A minibinder for the N-terminal strand of a Paenibacillaceae acetyltransferase

The surface covered by the binder comprised the N-terminal strand of a Paenibacillaceae acetyltransferase, a neighbouring helix and nearby loops. The 67-residue starting design paired its first strand with the target's through backbone hydrogen bonds, with two helices lying alongside. No design was made or assayed, and all structures and outcomes were computed.

Target sequence: MKDYIIVRLEDPKSQDAKSLMDLLSDTLQSITGDSGKNSFDVTDVTVPRSLFVIARNQQGEPVGCGAIRPIDTNTAELKRMYAKSKSNGVGTAILSYLEEQSWSLGYSQIWLETRLVNQKAVSFYENKGYTRISNYGKYLNREECVCFGKYLRQET

Starting binder sequence: MPLIVAINDDGNLYRVDPDPDDDRKIDELLEKGKSKKDLEELNKLVRKILEEADDDDDDEIKIYEFQ

Structure prediction before any mutation:
Amino acid sequence: MKDYIIVRLEDPKSQDAKSLMDLLSDTLQSITGDSGKNSFDVTDVTVPRSLFVIARNQQGEPVGCGAIRPIDTNTAELKRMYAKSKSNGVGTAILSYLEEQSWSLGYSQIWLETRLVNQKAVSFYENKGYTRISNYGKYLNREECVCFGKYLRQET
Amino acid sequence: MPLIVAINDDGNLYRVDPDPDDDRKIDELLEKGKSKKDLEELNKLVRKILEEADDDDDDEIKIYEFQ
Repeated sequence: MKDYIIVRLEDPKSQDAKSLMDLLSDTLQSITGDSGKNSFDVTDVTVPRSLFVIARNQQGEPVGCGAIRPIDTNTAELKRMYAKSKSNGVGTAILSYLEEQSWSLGYSQIWLETRLVNQKAVSFYENKGYTRISNYGKYLNREECVCFGKYLRQET
Repeated sequence: MPLIVAINDDGNLYRVDPDPDDDRKIDELLEKGKSKKDLEELNKLVRKILEEADDDDDDEIKIYEFQ
């Protein structure tokens, strides 16, 4: 029997959302020494043109999350990307959904920051067509940060 | 609208685009909640869709490989 994952918009203030984001914060703390909590407030994804999604397995269990928030009219920022261990396509599914929905919301590109030491994340985004861009916003002059961008071109 | 991603026995990923009637049924089941009964009903529907796409060359169900 085939396994499957369902990705959909969910309440970023729900208990499942909080649990997933706590797991992300613990993981980032372990990898980078910075949980990422100070760079993200859940209210950032309750504003217009923001998105928060949860991926669930066929048992209904939350297995990952992701968010976008507006930087400007044409650019969304990808935040709070998390997939539980054992590569099973969760990150791919979440990113694909967020890219598609960002295009539908009128964005032409997605930006993100990750830490250079987090090589799994760097490789993941590079494999998904993200390319290095100049550090932006609060990441200016922070050499431990690596910023990526991708132009969206979805024809439906 | 939810995104459904199937994972085959080889670990390859496929996007599932159900027809509109099945898409509505999936949305309705997701809105009903997370009870074991509701999840089993959802699983039966999704599994049926995936099996029909595999066995019958059904062009009405769109399945795409992710890169």

Each round introduced one or more replacements into the current lead, initially the starting design, and was judged against it. Replacements always refer to the binder.

The first round made L13I, and predicted binding suffered. In the binder's second strand, Leu13 had rested against target Gly89 and Thr92, whereas isoleucine kept only Gly89. Branching nearer the backbone probably left it less able to span both.

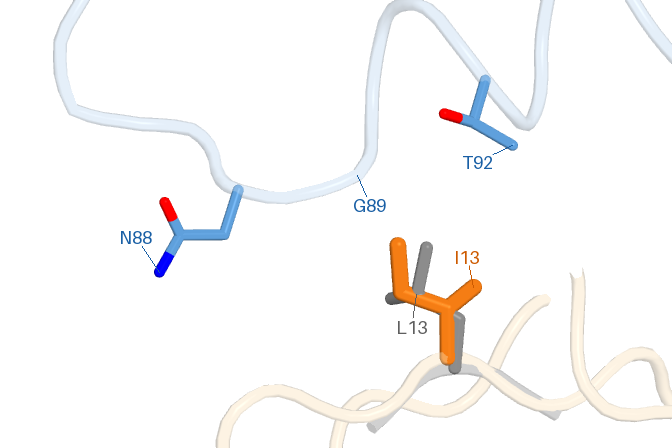
L13I beside target Asn88, Gly89 and Thr92, with the old side chain gray, the new one orange and target residues blue. Each close-up shows one of several predicted models, with close polar atoms joined by dashes; some don't hold up in repeat predictions, and the text doesn't count them.

Carrying R15D, the binder was expected to attach far less firmly. Arg15, on the same strand, had formed a salt bridge with target Glu100, and with aspartate no reliable binding arrangement emerged. Exchanging attraction for repulsion between two acids was the likely cause.

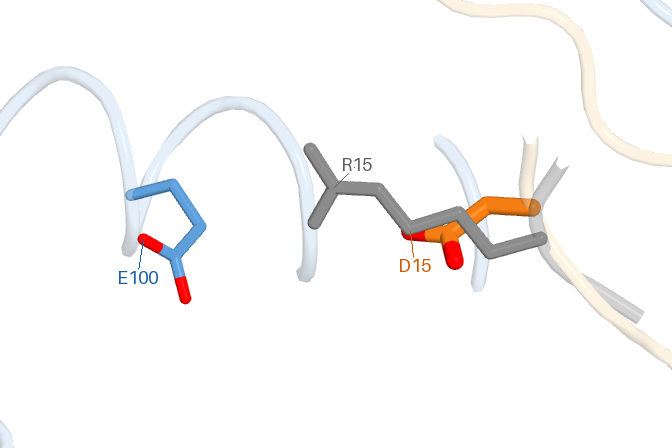
R15D beside target Glu100.

For A6I+R15I, the prediction was weakened binding. Binder Ile6 gained packing against target Tyr4, but Ile15 could only lie against target Glu100 without pairing with its charge. The binder shifted and lost strand hydrogen bonds to target Ile5 and Val7, a loss not attributable to either replacement alone.

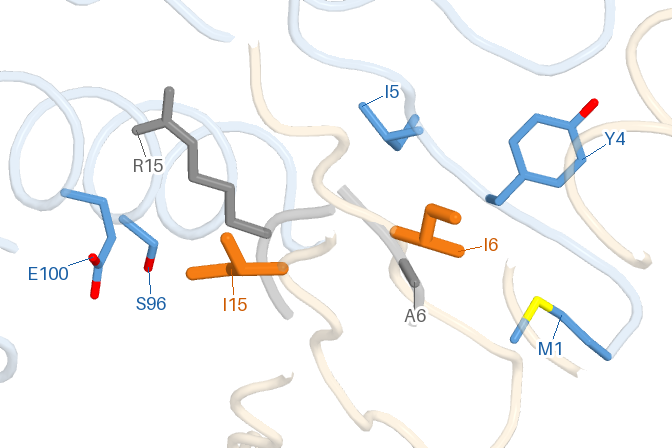
A6I+R15I near target Tyr4 and Glu100, with the old binder laid onto the new pose.

With L3F+R47Q, the modelled complex formed about as readily. Phenylalanine kept Leu3's backbone bond to target Val7 and its packing on Tyr97, and added Ser96. In the binder's second helix, Gln47 reached target Met1 and the Lys2 backbone. Contacts lost with target Asp3 and Gly60 may have offset these gains, and the lead stayed unchanged.

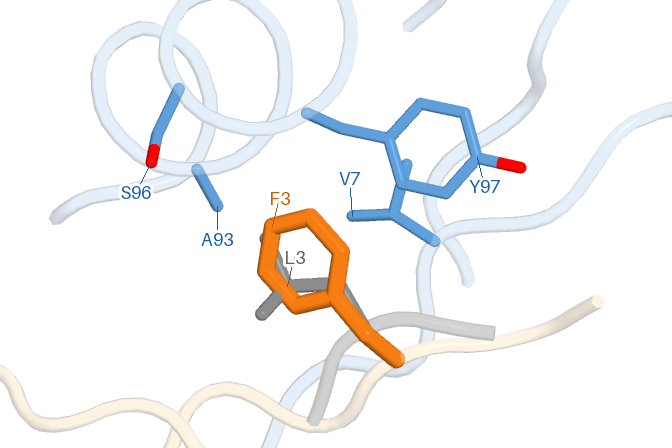
L3F among target Val7, Ala93, Ser96 and Tyr97.

The L3I+N43Y+V46Y variant was predicted to be a worse binder. The new tyrosines packed around target Tyr4, but binder position 43 gave up its hydrogen bonds to Tyr4 and the Gln58 backbone. The binder moved, and its strand came unpaired from target Ile5 and Val7. Added bulk apparently did not compensate for lost pairing.

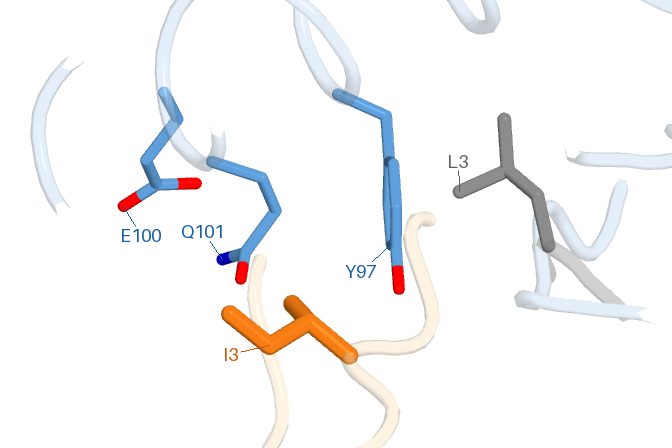
L3I near target Tyr97, Glu100 and Gln101, with the old binder laid onto the new pose.

Computed binding strength for M1V+L42V was lower than for the current lead. Binder Val1 preserved the backbone hydrogen bond to target Tyr97, while position 42 went from grazing target Tyr4 and Ile6 to grazing only Ile6. Such small differences did not clearly explain the result.

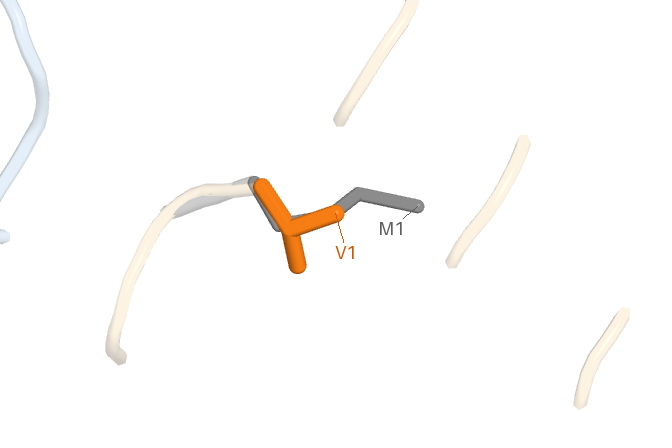
M1V, with no target residue close enough to be drawn.

With L50I, predicted binding improved. Leu50, in the binder's second helix, had made no lasting contact, whereas isoleucine packed against target Met1 and Tyr4. Binder Ala6 and Tyr14 also met Met1, and Ile7 gained a backbone bond to target Lys2. The differently branched side chain seemed to help seat the target's N-terminus, and this variant became the current lead.

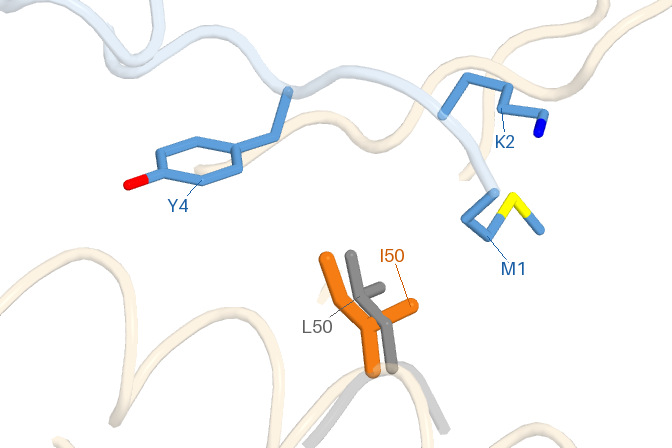
L50I beside target Met1, Lys2 and Tyr4.

Carrying D27Q+E31D+F66V, the binder was expected to hold about as firmly. In its first helix, Asp31 formed a salt bridge with target Arg8 that Glu31 had not, and Gln27 brushed the same arginine. Near the binder's C-terminus, valine lost Phe66's faint contact with target Thr92. Gain and loss may have cancelled, and none of the replacements was kept.

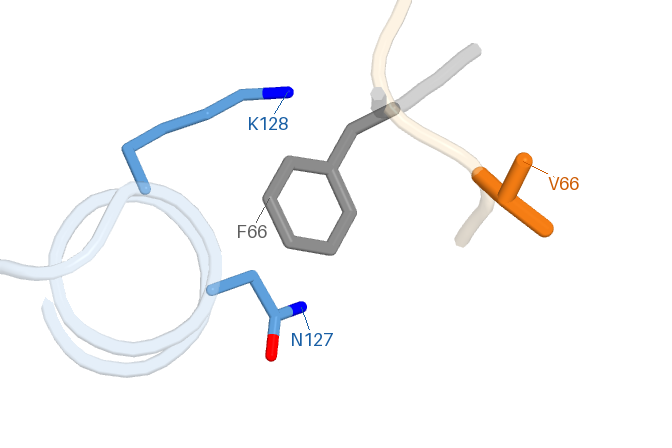
F66V near target Asn127 and Lys128.

For V5L+N43H, the prediction was greatly weakened binding. Binder Leu5 retained valine's contacts with target Ile5 and Ala93, and His43 kept the hydrogen bond to target Tyr4 but not to Gln58. The binder shifted, and its Arg47 lost bonds to target Lys2 and Gln58. Either larger side chain might have disturbed the fit.

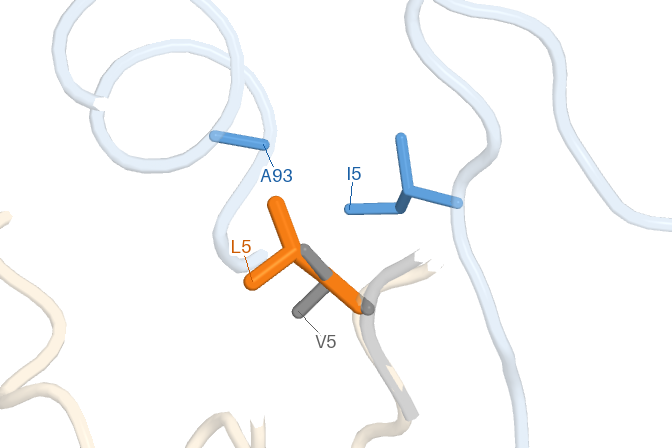
V5L beside target Ile5 and Ala93.

When the binder underwent F66V alone, the modelled complex formed less readily. Both side chains only grazed target Thr92, while target Met1 exchanged contact with binder Tyr14 for Arg47. The contacts offered little explanation, but the result suggested that this replacement had also been a cost in the earlier neutral combination.

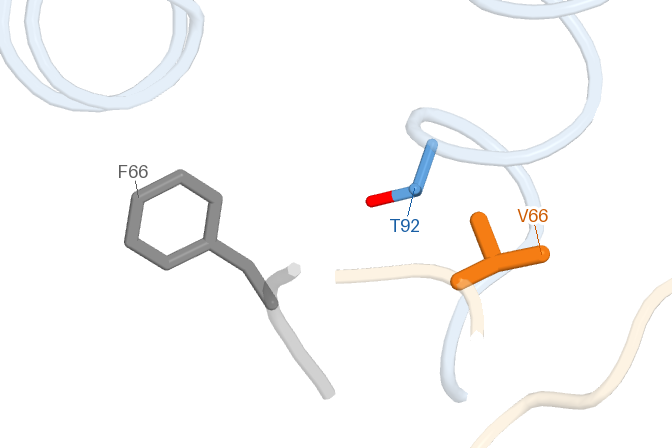
F66V near target Thr92, with the old binder laid onto the new pose.

The L3M+N8Y+V46W variant was predicted to be a much worse binder. Binder Tyr8 reached target Tyr4, and Trp46 spread across Tyr4, Ile6, Arg56 and Gly60. The binder was displaced, however: strand pairing with target Ile5 and Val7 broke, and Met3 lacked leucine's packing on Ala93 and Tyr97. As with V46Y, a large ring at position 46 accompanied lost pairing, though neither was tried alone.

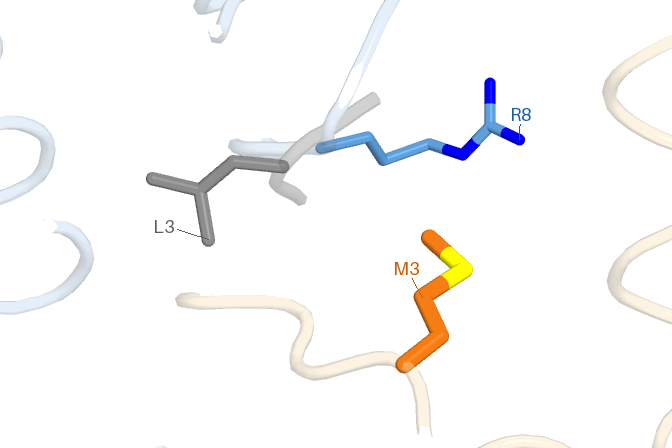
L3M near target Arg8, with the old binder laid onto the new pose.

Computed binding strength for L30M+E31D was higher than for the current lead. Binder Leu30 had packed only on target Arg8, and the longer, flexible methionine also reached Ile6. Asp31 again paired with Arg8, now joined by binder Asp27. Nonpolar packing beside two acids plausibly suited the arginine's long stem and charged tip. Both replacements were carried forward.

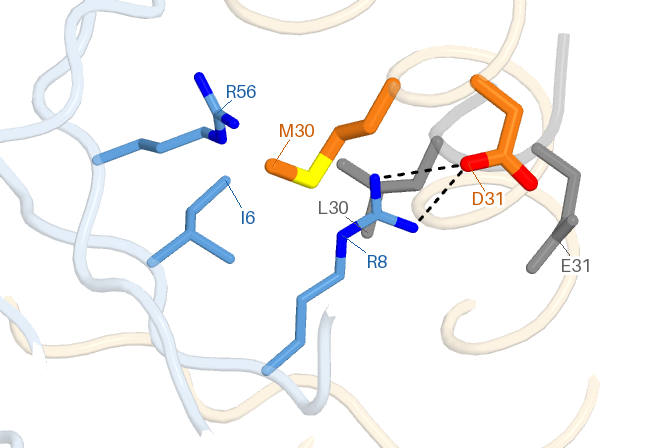
L30M+E31D beside target Ile6, Arg8 and Arg56.

With L3E+L13F+F66Y, predicted binding suffered. Binder Glu3 kept leucine's contacts but placed a charge against the ring of target Tyr97, probably a poor match. Phe13 traded target Thr92 for Asn88, and Tyr66 likewise left Thr92 and Ser96 for Asn88. Both rings thus moved from the target's helix toward a loop, although the individual costs could not be separated.

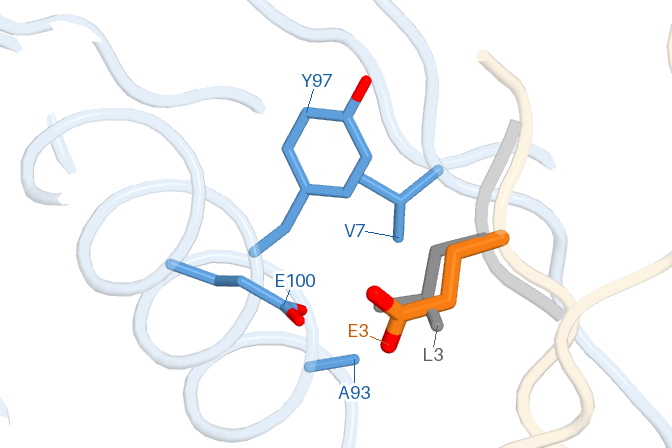
L3E among target Val7, Ala93, Tyr97 and Glu100.

Carrying I26K+D31R, the binder was expected to attach far less firmly. Position 26 lost its light contact with target Ile6, and position 31 its salt bridge with target Arg8. The binder shifted, also parting Asp27 and Met30 from the target. Two new positive charges near Arg8 had probably repelled the first helix.

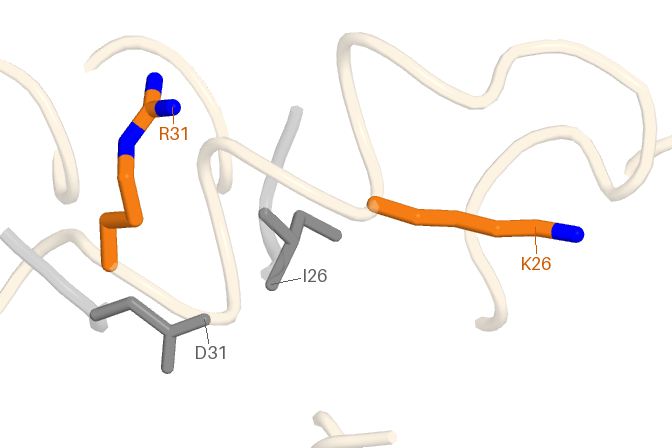
I26K+D31R, with the old binder laid onto the new pose and no target residue close enough to be drawn.

For L3M+N43D+I63L, the prediction was improved binding. Binder Met3 kept the backbone bond to target Val7 and extended its packing from Tyr97 to Val7 and Ala93. Asp43 retained the hydrogen bond to target Tyr4 but not Gln58, and Leu63 newly brushed target Ser96. Binder Arg47 gained contacts with target Lys2 and Tyr4. Methionine's earlier poor showing had therefore probably reflected its companions, though it could not take sole credit here. All three entered the current lead.

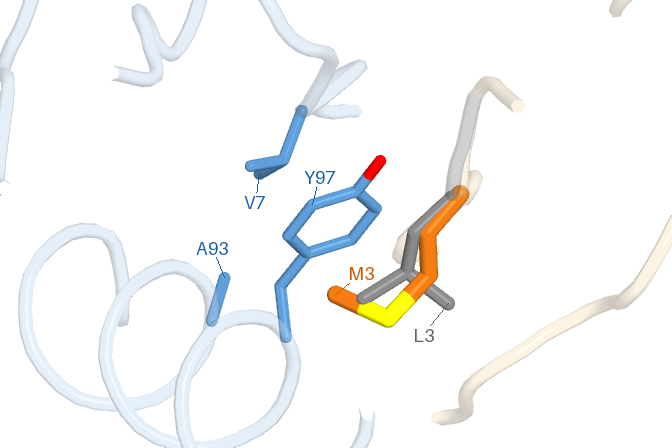
L3M among target Val7, Ala93 and Tyr97.

With A6H+D21E, the modelled complex formed about as readily. Binder position 6 exchanged packing on target Met1 for Tyr4, and position 21 stayed clear of the target with either acid. One contact seemed to substitute for another, and the lead was retained.

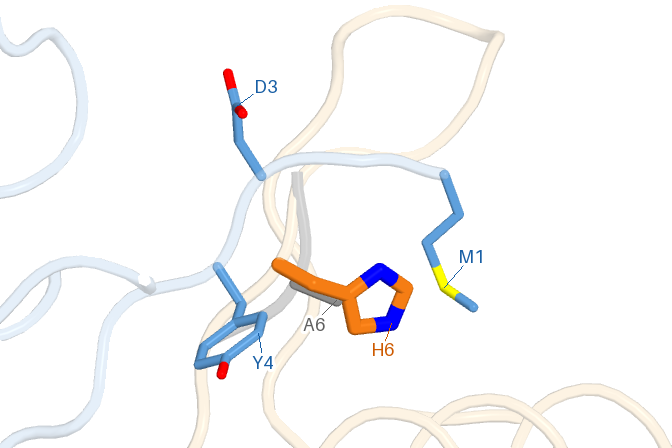
A6H near target Met1, Asp3 and Tyr4.

The I7Y+M30W+E65Q variant was predicted to be a worse binder. Binder Tyr7 reached target Asn88 but lacked isoleucine's backbone bond to Asp3 and packing on Ile5. Trp30 added contacts with target Arg56 and Glu10, while position 65 remained marginal. Peripheral gains again appeared not to make up for weaker strand pairing.

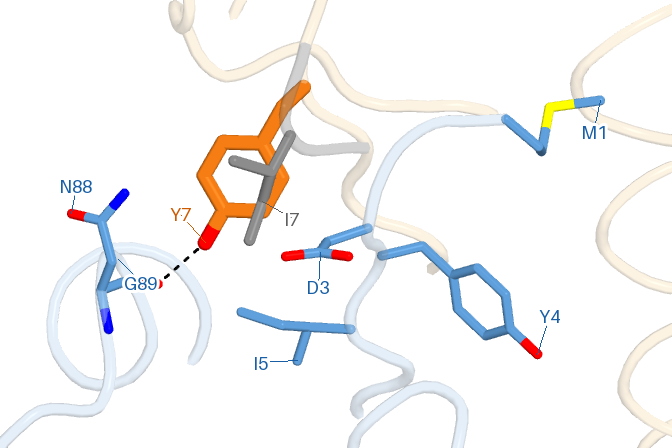
I7Y near target Asp3, Ile5 and Asn88.

Computed binding strength for D27Q+R47N was lower than for the current lead. Binder Gln27 reduced a salt bridge with target Arg8 to a neutral hydrogen bond. Arg47 had bonded to the backbone of target Met1 and Lys2 and packed on Tyr4, but the shorter asparagine scarcely reached Lys2 and Tyr4. Either loss could have contributed.

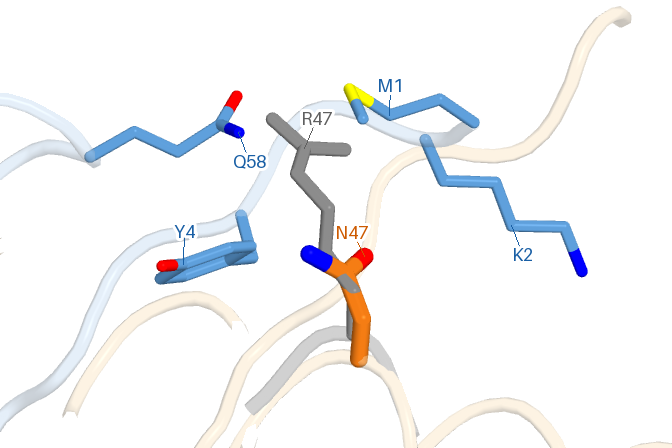
R47N near target Met1, Lys2, Tyr4 and Gln58.

The best design overall carried L3M+L30M+E31D+N43D+L50I+I63L. It had a confidently modelled interface and was predicted to bind far better than the starting design.

Final binder sequence: MPMIVAINDDGNLYRVDPDPDDDRKIDELMDKGKSKKDLEELDKLVRKIIEEADDDDDDEIKLYEFQ

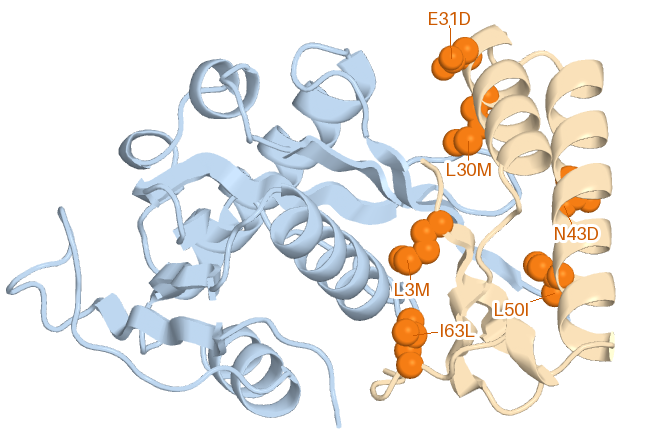
The final complex, with the target pale blue, the binder pale orange and side chains that differ from the start as orange spheres.

Taken together, the predictions favored intact pairing of binder positions 3, 5 and 7 with target Val7, Ile5 and Asp3. Methionine, valine and isoleucine served there, their nonpolar side chains covering the target's strand and its helical Ala93 and Tyr97. On the binder's second strand, leucine at 13 suited target Gly89 and Thr92, and arginine at 15 complemented Glu100. Target Arg8 was best met by aspartates at binder positions 27 and 31, with methionine at 30 also reaching target Ile6. Around target Met1 and Tyr4, the models favored a small hydrogen-bonding residue at binder position 43, valine at 46, a long arginine at 47 and isoleucine at 50. Phenylalanine was preferred to valine at 66, for reasons that remained unclear.

The predictions disfavored an acid facing target Glu100, positive charges near target Arg8 and, less certainly because they were never tried alone, large rings at binder positions 7, 43 and 46. Extra contacts brought no predicted benefit when they came at the expense of strand pairing.